# A minibinder against a bS18-alanine N-acetyltransferase

The target is a gammaproteobacterial [ribosomal protein bS18]-alanine N-acetyltransferase, an enzyme that acetylates the amino terminus of a ribosomal protein. Its binding site combines helices, an aromatic-rich loop and neighboring strands. The 66-residue binder meets it with two helices and a C-terminal tail.

Target sequence: MATAPLDVINVREINTSDIYDIYKIESSTYEYPWSLSIFRDCVEKGYDCFLATSGKNVIGYIISKITPLESHILNLTIRSDYRRLGVASNFLDFVINKAILSKSKSILLEAKISNHAAKNLYIKFGFRIIGLRKDYYRVLNGREDAIIFKKFLD

Starting binder: MAAPKMSEEDKKRKIELRKRLLEIVDEAIESPSDELWREADAVVDEMYEIARASGIDARAGFGFRI

Computed backbone of the complex, before any changes:
Amino acid sequence: MATAPLDVINVREINTSDIYDIYKIESSTYEYPWSLSIFRDCVEKGYDCFLATSGKNVIGYIISKITPLESHILNLTIRSDYRRLGVASNFLDFVINKAILSKSKSILLEAKISNHAAKNLYIKFGFRIIGLRKDYYRVLNGREDAIIFKKFLD
Amino acid sequence: MAAPKMSEEDKKRKIELRKRLLEIVDEAIESPSDELWREADAVVDEMYEIARASGIDARAGFGFRI
Repeated sequence: MATAPLDVINVREINTSDIYDIYKIESSTYEYPWSLSIFRDCVEKGYDCFLATSGKNVIGYIISKITPLESHILNLTIRSDYRRLGVASNFLDFVINKAILSKSKSILLEAKISNHAAKNLYIKFGFRIIGLRKDYYRVLNGREDAIIFKKFLD
Repeated sequence: MAAPKMSEEDKKRKIELRKRLLEIVDEAIESPSDELWREADAVVDEMYEIARASGIDARAGFGFRI
């Protein structure tokens, strides 16, 4: 922040009334955002859905599906003007700990190859690269390739 | 030869769809309605259809995003 420390950062469960504020971030952040219905479905199906606020402002969210065998981080988004405050790290710590308590064997996620900050963050948290989406890369010959990351929880 | 990519007509349509999506979201936050949100979903669906037709793998249900 340019002038003063941010308000207290709070993390809490997403409820259905939050999805509109989340969707404003999603739709303005990504070239290909999720639909609103996907967020609604995740919340209603009881996925592990959390958001962070600074004061009354939603600044980030994490959507995961934590299961006893294999957990997935499906969406981890921090508003660009609130990055480098440790929010993504706190979300990862939370999900990793919850996955361990739920007896997951691993956590999977994808990141765009061009997203160097995400790659560095995941490697720092012990995720390993296990694959690429080669067919996507070869067809497009562009920067939309995805890296598949996996963290083993044994 | 350049890599396969979206046609100029499809590029223009995608830009209009994204602009429309952001307008719908701003309106729906001010005056929520089920109709506006259904329209937003339809706009997103069309954006993904254009991407698929162009060979672009748009990750609707996956991906880490910062």

All structures and binding outcomes here are computed predictions, and none comes from an experiment. Every mutation is in the binder, and each trial builds on the best design so far.

## Trial 1: Asp57→Asn and Ala58→Pro

In the loop after helix 2, Asp57 grazes target Tyr136 and Ala58 rests on target Tyr32. Relative to the starting design, the pair strengthens the predicted association and is carried forward.

The binder shifts, with Asn57 packing on Tyr136 and Pro58 on Tyr32. Its Gly63 gains a backbone hydrogen bond to target Leu76, although its Arg65 loses a salt bridge to target Glu26. Proline may stiffen the loop usefully, but neither mutation can be credited alone.

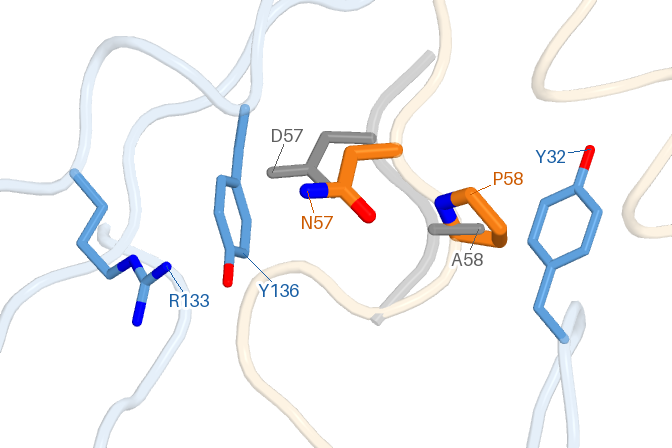
Asp57→Asn and Ala58→Pro near target Tyr32, Arg133 and Tyr136, with old side chains gray, new ones orange and target residues blue. Dashes in these pictures mark polar contacts in a single prediction; the description keeps to bonds found in a majority of the models.

## Trial 2: Asp26→Asn and Ser54→Lys

Asp26, in helix 1, forms a salt bridge with target Lys24, while Ser54, in helix 2, brushes target Val139 and Leu140. In the modelled complex, this variant binds far less favorably than the best design so far and is dropped.

The binder moves, Asn26 holds no steady contact, and Lys54 just reaches target Arg143. Losing a charge pair and bringing like charges together could both contribute.

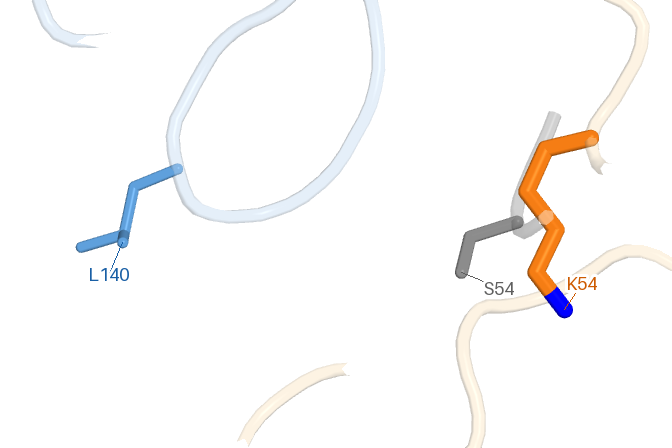
Ser54→Lys beside target Leu140.

## Trial 3: Phe64→His

Phe64, in the tail, lies against target Ile73, Leu76, Leu109, Glu110 and Tyr122. With histidine in place, the binder is predicted to bind worse, so phenylalanine stays.

His64 keeps these neighbors and hydrogen-bonds to Tyr122 and the Glu110 backbone. In this largely hydrophobic pocket, those bonds probably fail to repay the cost of stripping water from a polar ring.

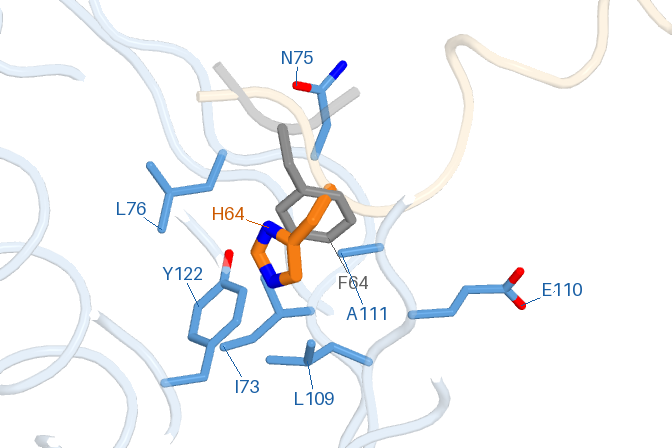
Phe64→His among target Ile73, Leu76, Leu109, Glu110 and Tyr122.

## Trial 4: Leu22→Gly

Leu22, in helix 1, covers target Ser27 and Ser28. Glycine here is expected to lower affinity and is not kept.

Gly22 has no lasting contact, and the binder settles differently, gaining contacts elsewhere. These apparently cannot make up for the lost packing and for glycine's tendency to loosen a helix.

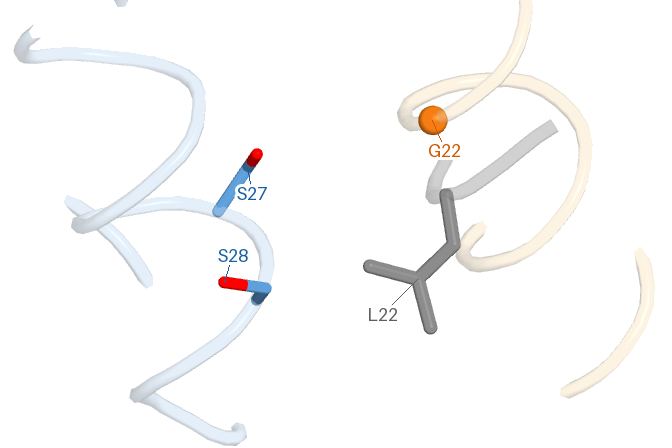
Leu22→Gly opposite target Ser27 and Ser28.

## Trial 5: Met6→Leu

Met6, near the binder's amino terminus, lightly touches target Leu140. The computed verdict on leucine is weaker binding, and methionine remains.

Leu6 skims target Tyr32 instead. Such marginal contacts do not explain the loss.

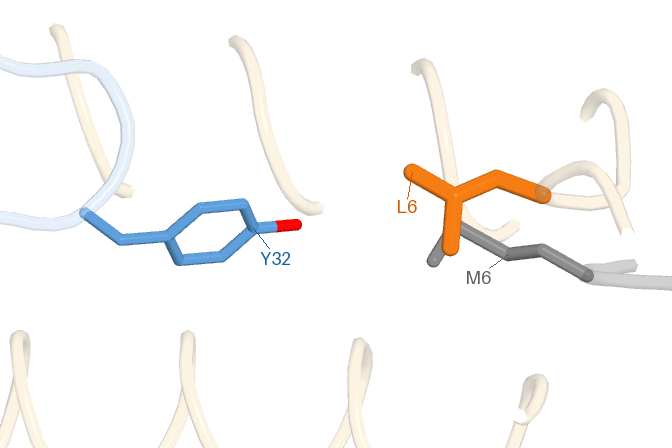
Met6→Leu near target Tyr32.

## Trial 6: Ala51→Lys

Ala51, in helix 2, sits against target Tyr32. Lysine makes the predicted binding much worse and is set aside.

Lys51 still meets Tyr32, but the binder shifts, its Pro58 leaves that ring, and its tail loses contacts with target Leu76 and Leu121. A long, charged side chain probably crowds a spot suited to a methyl group.

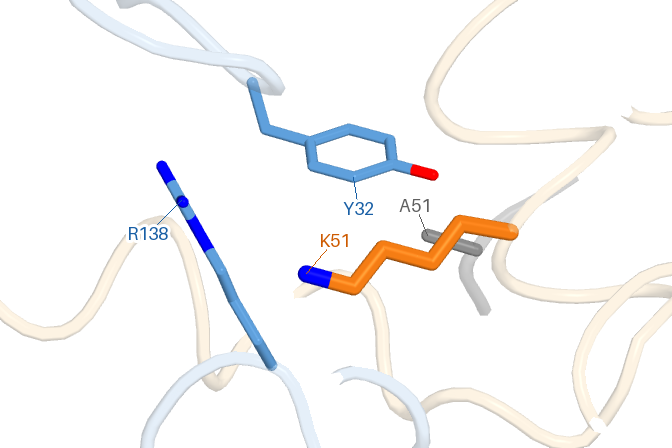
Ala51→Lys near target Tyr32 and Arg138.

## Trial 7: Trp37→Phe

Trp37, in helix 2, packs against target Tyr20, Tyr23 and Leu36. Compared with the best design so far, phenylalanine strengthens the modelled association, and it joins Asn57 and Pro58 in the design carried forward.

Phe37 lies on target Leu36, Ser37 and Arg40. Binder Leu21 and Ala28 now reach Tyr23 and Tyr20, respectively, and binder Lys14 hydrogen-bonds to target Tyr32. The smaller ring seems to make room for helix 1 against the tyrosines.

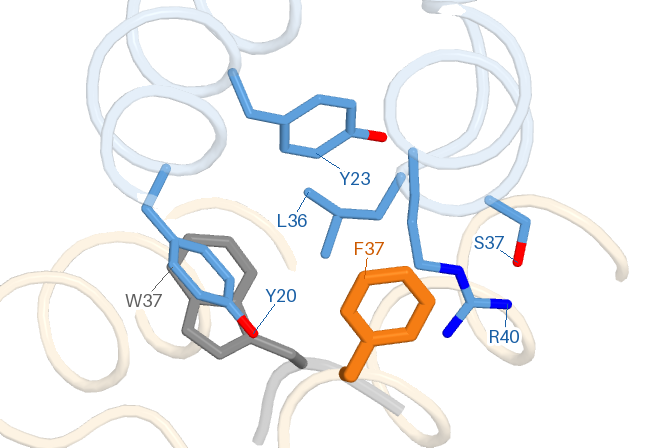
Trp37→Phe with target Tyr20, Tyr23, Leu36, Ser37 and Arg40.

## Trial 8: Ala3→Glu and Gly61→Asp

Ala3 has no stable target contact, and Gly61, in the tail, grazes target Lys112. In the computed complex, the variant binds about as favorably as the best design so far, which stands.

Glu3 remains free, while Asp61 forms a salt bridge with Lys112. Binder Arg65, however, loses its bridge to target Glu26, so gains and losses may cancel.

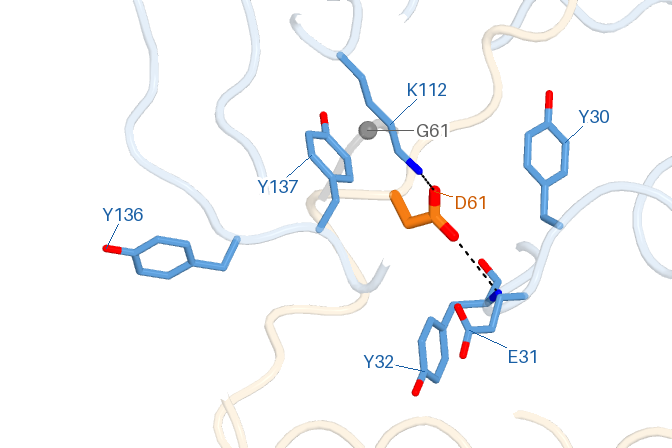
Gly61→Asp near target Lys112, Tyr136 and Tyr137.

## Trial 9: Ala3→Glu

Here the amino-terminal Ala3, which lacks a steady partner, changes alone. With glutamate in place, predicted binding is about the same, and alanine is retained.

Glu3 again finds no partner, suggesting that this position matters little and that Asp61 also brings little net benefit in the previous trial.

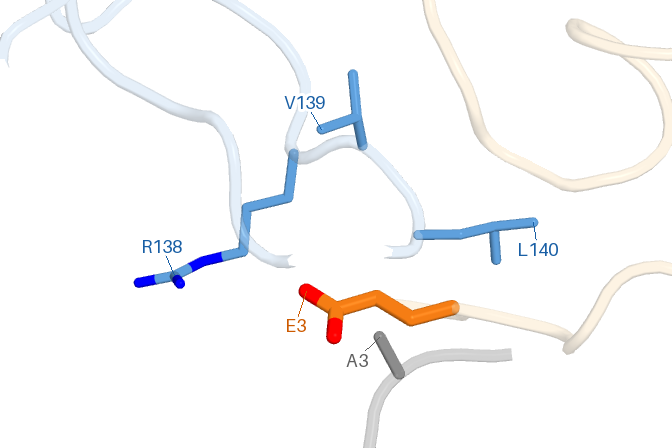
Ala3→Glu with target Arg138, Val139 and Leu140.

## Trial 10: Met47→Phe

Met47, in helix 2, brushes target Glu31, Tyr32 and Pro33. Phenylalanine is expected to lower affinity sharply and is discarded.

Phe47 only skims Glu31 and Tyr32, while the binder shifts and its Arg65 loses its hold on target Glu26 and Tyr30. Methionine's flexible shape may fill this space in a way that the ring cannot.

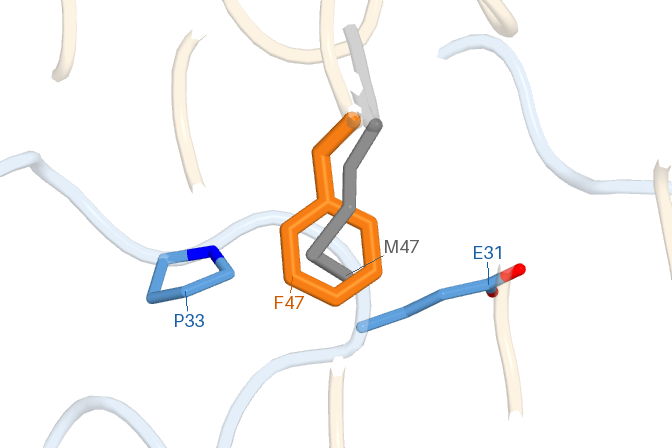
Met47→Phe beside target Glu31 and Pro33.

## Trial 11: Ala28→Gly and Phe62→His

Ala28, in helix 1, packs on target Tyr20, and Phe62, in the tail, on target Trp34. Predicted binding holds roughly steady, and the pair is not adopted.

Gly28 retains only a faint touch on Tyr20. His62 packs against target Tyr30, Pro33 and Trp34 and hydrogen-bonds to Glu26 and the Tyr32 backbone. Binder Arg65 loses its bonds to those same partners, so histidine may simply take over existing interactions.

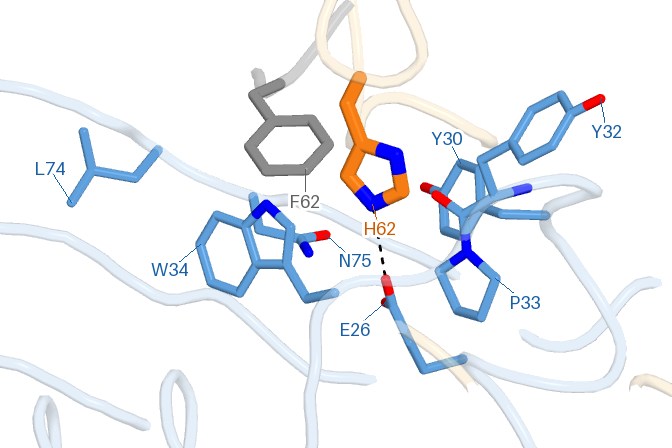
Phe62→His among target Glu26, Tyr30, Tyr32, Pro33 and Trp34.

## Trial 12: Pro32→Leu

Pro32, in the turn between the binder's helices, rests on target Tyr20. Leucine makes the modelled binding far worse, so proline stays.

Leu32 still contacts Tyr20, but helix 1 changes partners, with binder Leu21 leaving target Tyr23 and Ser27 for Pro33. Proline's rigid ring probably shapes the turn that positions this helix.

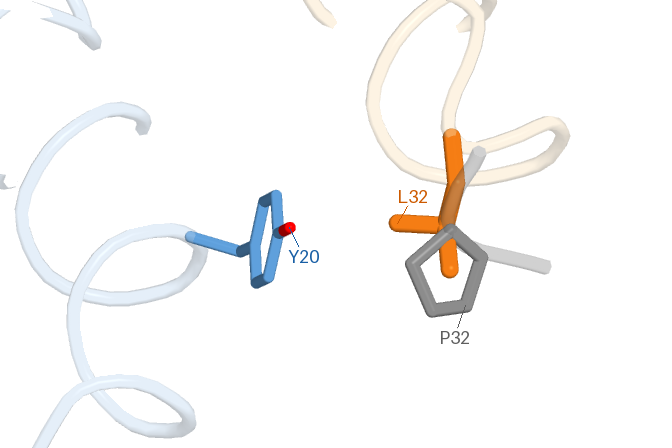
Pro32→Leu against target Tyr20.

## Trial 13: Tyr48→Met and Gly63→Met

Tyr48, in helix 2, packs on target Tyr32 and hydrogen-bonds to the Pro33 backbone, while Gly63 bonds backbone to backbone with target Leu74. Against the best design so far, the pair weakens the predicted association and is left behind.

Met48 keeps the packing but has no hydroxyl for the hydrogen bond. Met63 loses its backbone bond, perhaps because a side chain prevents close approach to the strand. Either loss could be responsible.

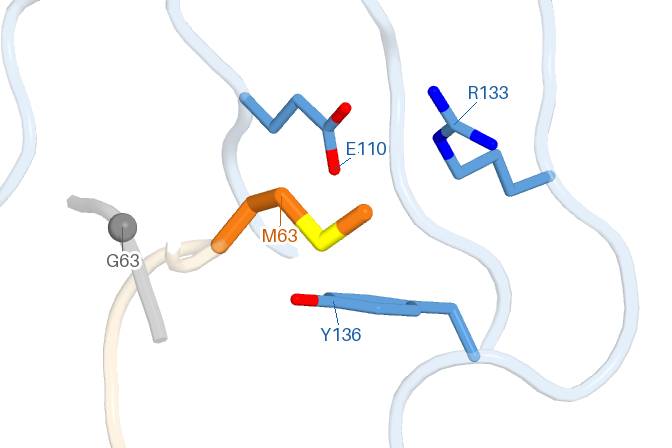
Gly63→Met near target Glu110, Arg133 and Tyr136, with the old binder laid onto the new pose.

## Trial 14: Asp34→Glu

Asp34, early in helix 2, makes no persistent target contact. In the model, the glutamate variant binds about as favorably as the best design so far, and aspartate remains.

The longer Glu34 forms a salt bridge with target Arg40, while binder Arg65 loses a backbone hydrogen bond to target Tyr30. A charge pair at the rim, competing with water, may be worth little.

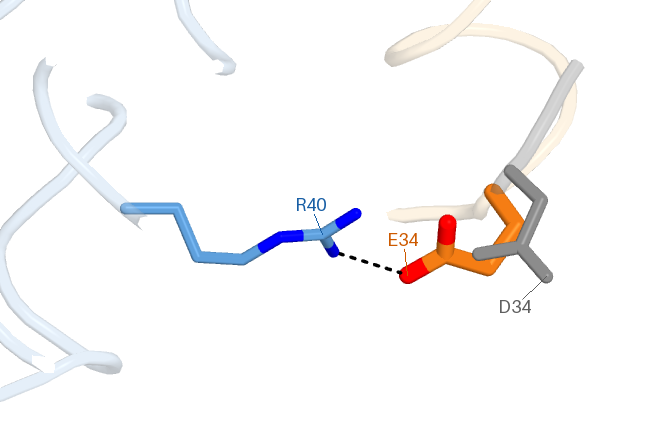
Asp34→Glu beside target Arg40.

## Trial 15: Met47→Ser and Ile66→Glu

Met47 borders target Glu31, Tyr32 and Pro33, and the terminal Ile66 loosely touches a patch including target Leu76, Ile78 and Leu121. With both mutations, the binder is predicted to bind worse, and neither is kept.

Ser47 only grazes Tyr32, and Glu66 only target Arg83. Binder Lys14 and Arg65 also lose hydrogen bonds. Both mutations trade nonpolar bulk for polarity, a plausible cost, though their shares cannot be separated.

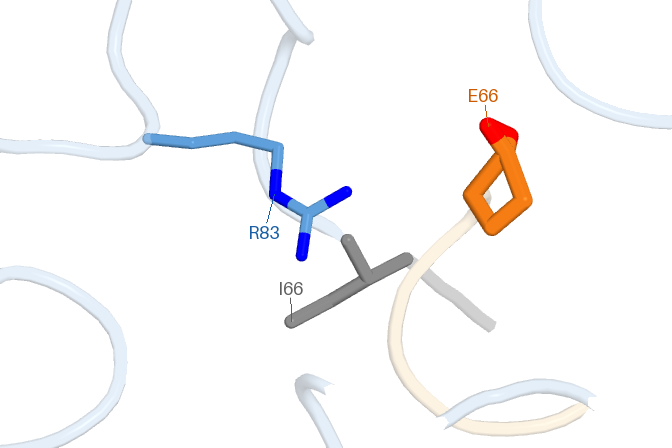
Ile66→Glu near target Arg83, with the old binder laid onto the new pose.

## Trial 16: Lys14→Glu and Gly55→Tyr

Lys14, in helix 1, forms a salt bridge with target Glu31 and hydrogen-bonds to target Tyr32, while Gly55, just beyond helix 2, has no steady contact. The pair is expected to reduce affinity greatly and is dropped.

Glu14 keeps Tyr32 but loses Glu31, and Tyr55 packs on target Arg143. The binder shifts, and its Arg18, Pro58 and Arg65 lose contacts. Repulsion from Glu31 is a likely contributor, although replacing glycine may also strain the loop.

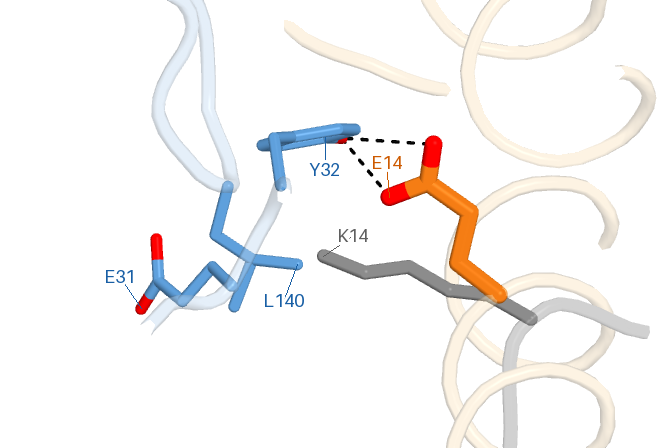
Lys14→Glu with target Glu31, Tyr32 and Leu140.

## The final design

The overall best, from trial 7, carries Trp37→Phe, Asp57→Asn and Ala58→Pro. It is predicted to bind far better than the starting design, and its interface is modelled with confidence.

Final binder: MAAPKMSEEDKKRKIELRKRLLEIVDEAIESPSDELFREADAVVDEMYEIARASGINPRAGFGFRI

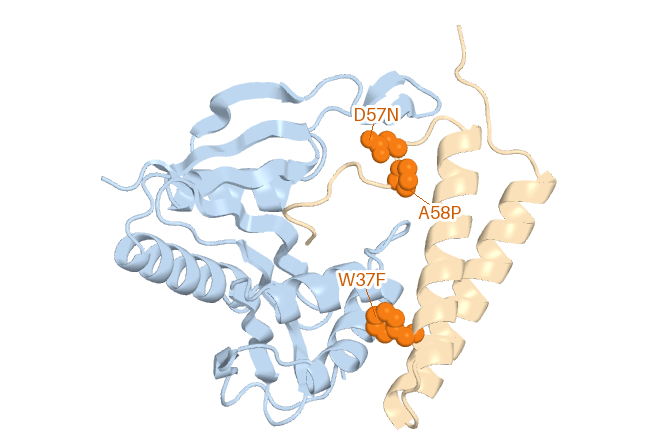
The whole final complex, with the target pale blue, the binder pale orange and side chains that differ from the start as orange spheres.

## What this target wants from a binder

The predictions favor close packing around target Tyr32, supplied by binder Lys14, Tyr48, a small Ala51 and Pro58, the last tested only with Asn57. They also favor methionine at binder position 47, leucine at 22 over target Ser27, and proline at 32 against target Tyr20. At binder position 37, phenylalanine is preferred to the bulkier tryptophan.

In the tail, the models favor a nonpolar ring at position 64, against target Leu76 and Tyr122. Binder Gly63 and Arg65 make backbone bonds to the target's strand, and Arg65 also pairs with target Glu26. Binder Lys14 and Asp26 complement target Glu31 and Lys24 and appear worth keeping, although each was changed only alongside another mutation.

The predictions argue against lysine at binder position 51, phenylalanine at 47, leucine at 6 or 32, glycine at 22 and histidine at 64. Added salt bridges to target Arg40 or Lys112 bring no clear computed gain, suggesting that fit matters more here than extra charge pairs.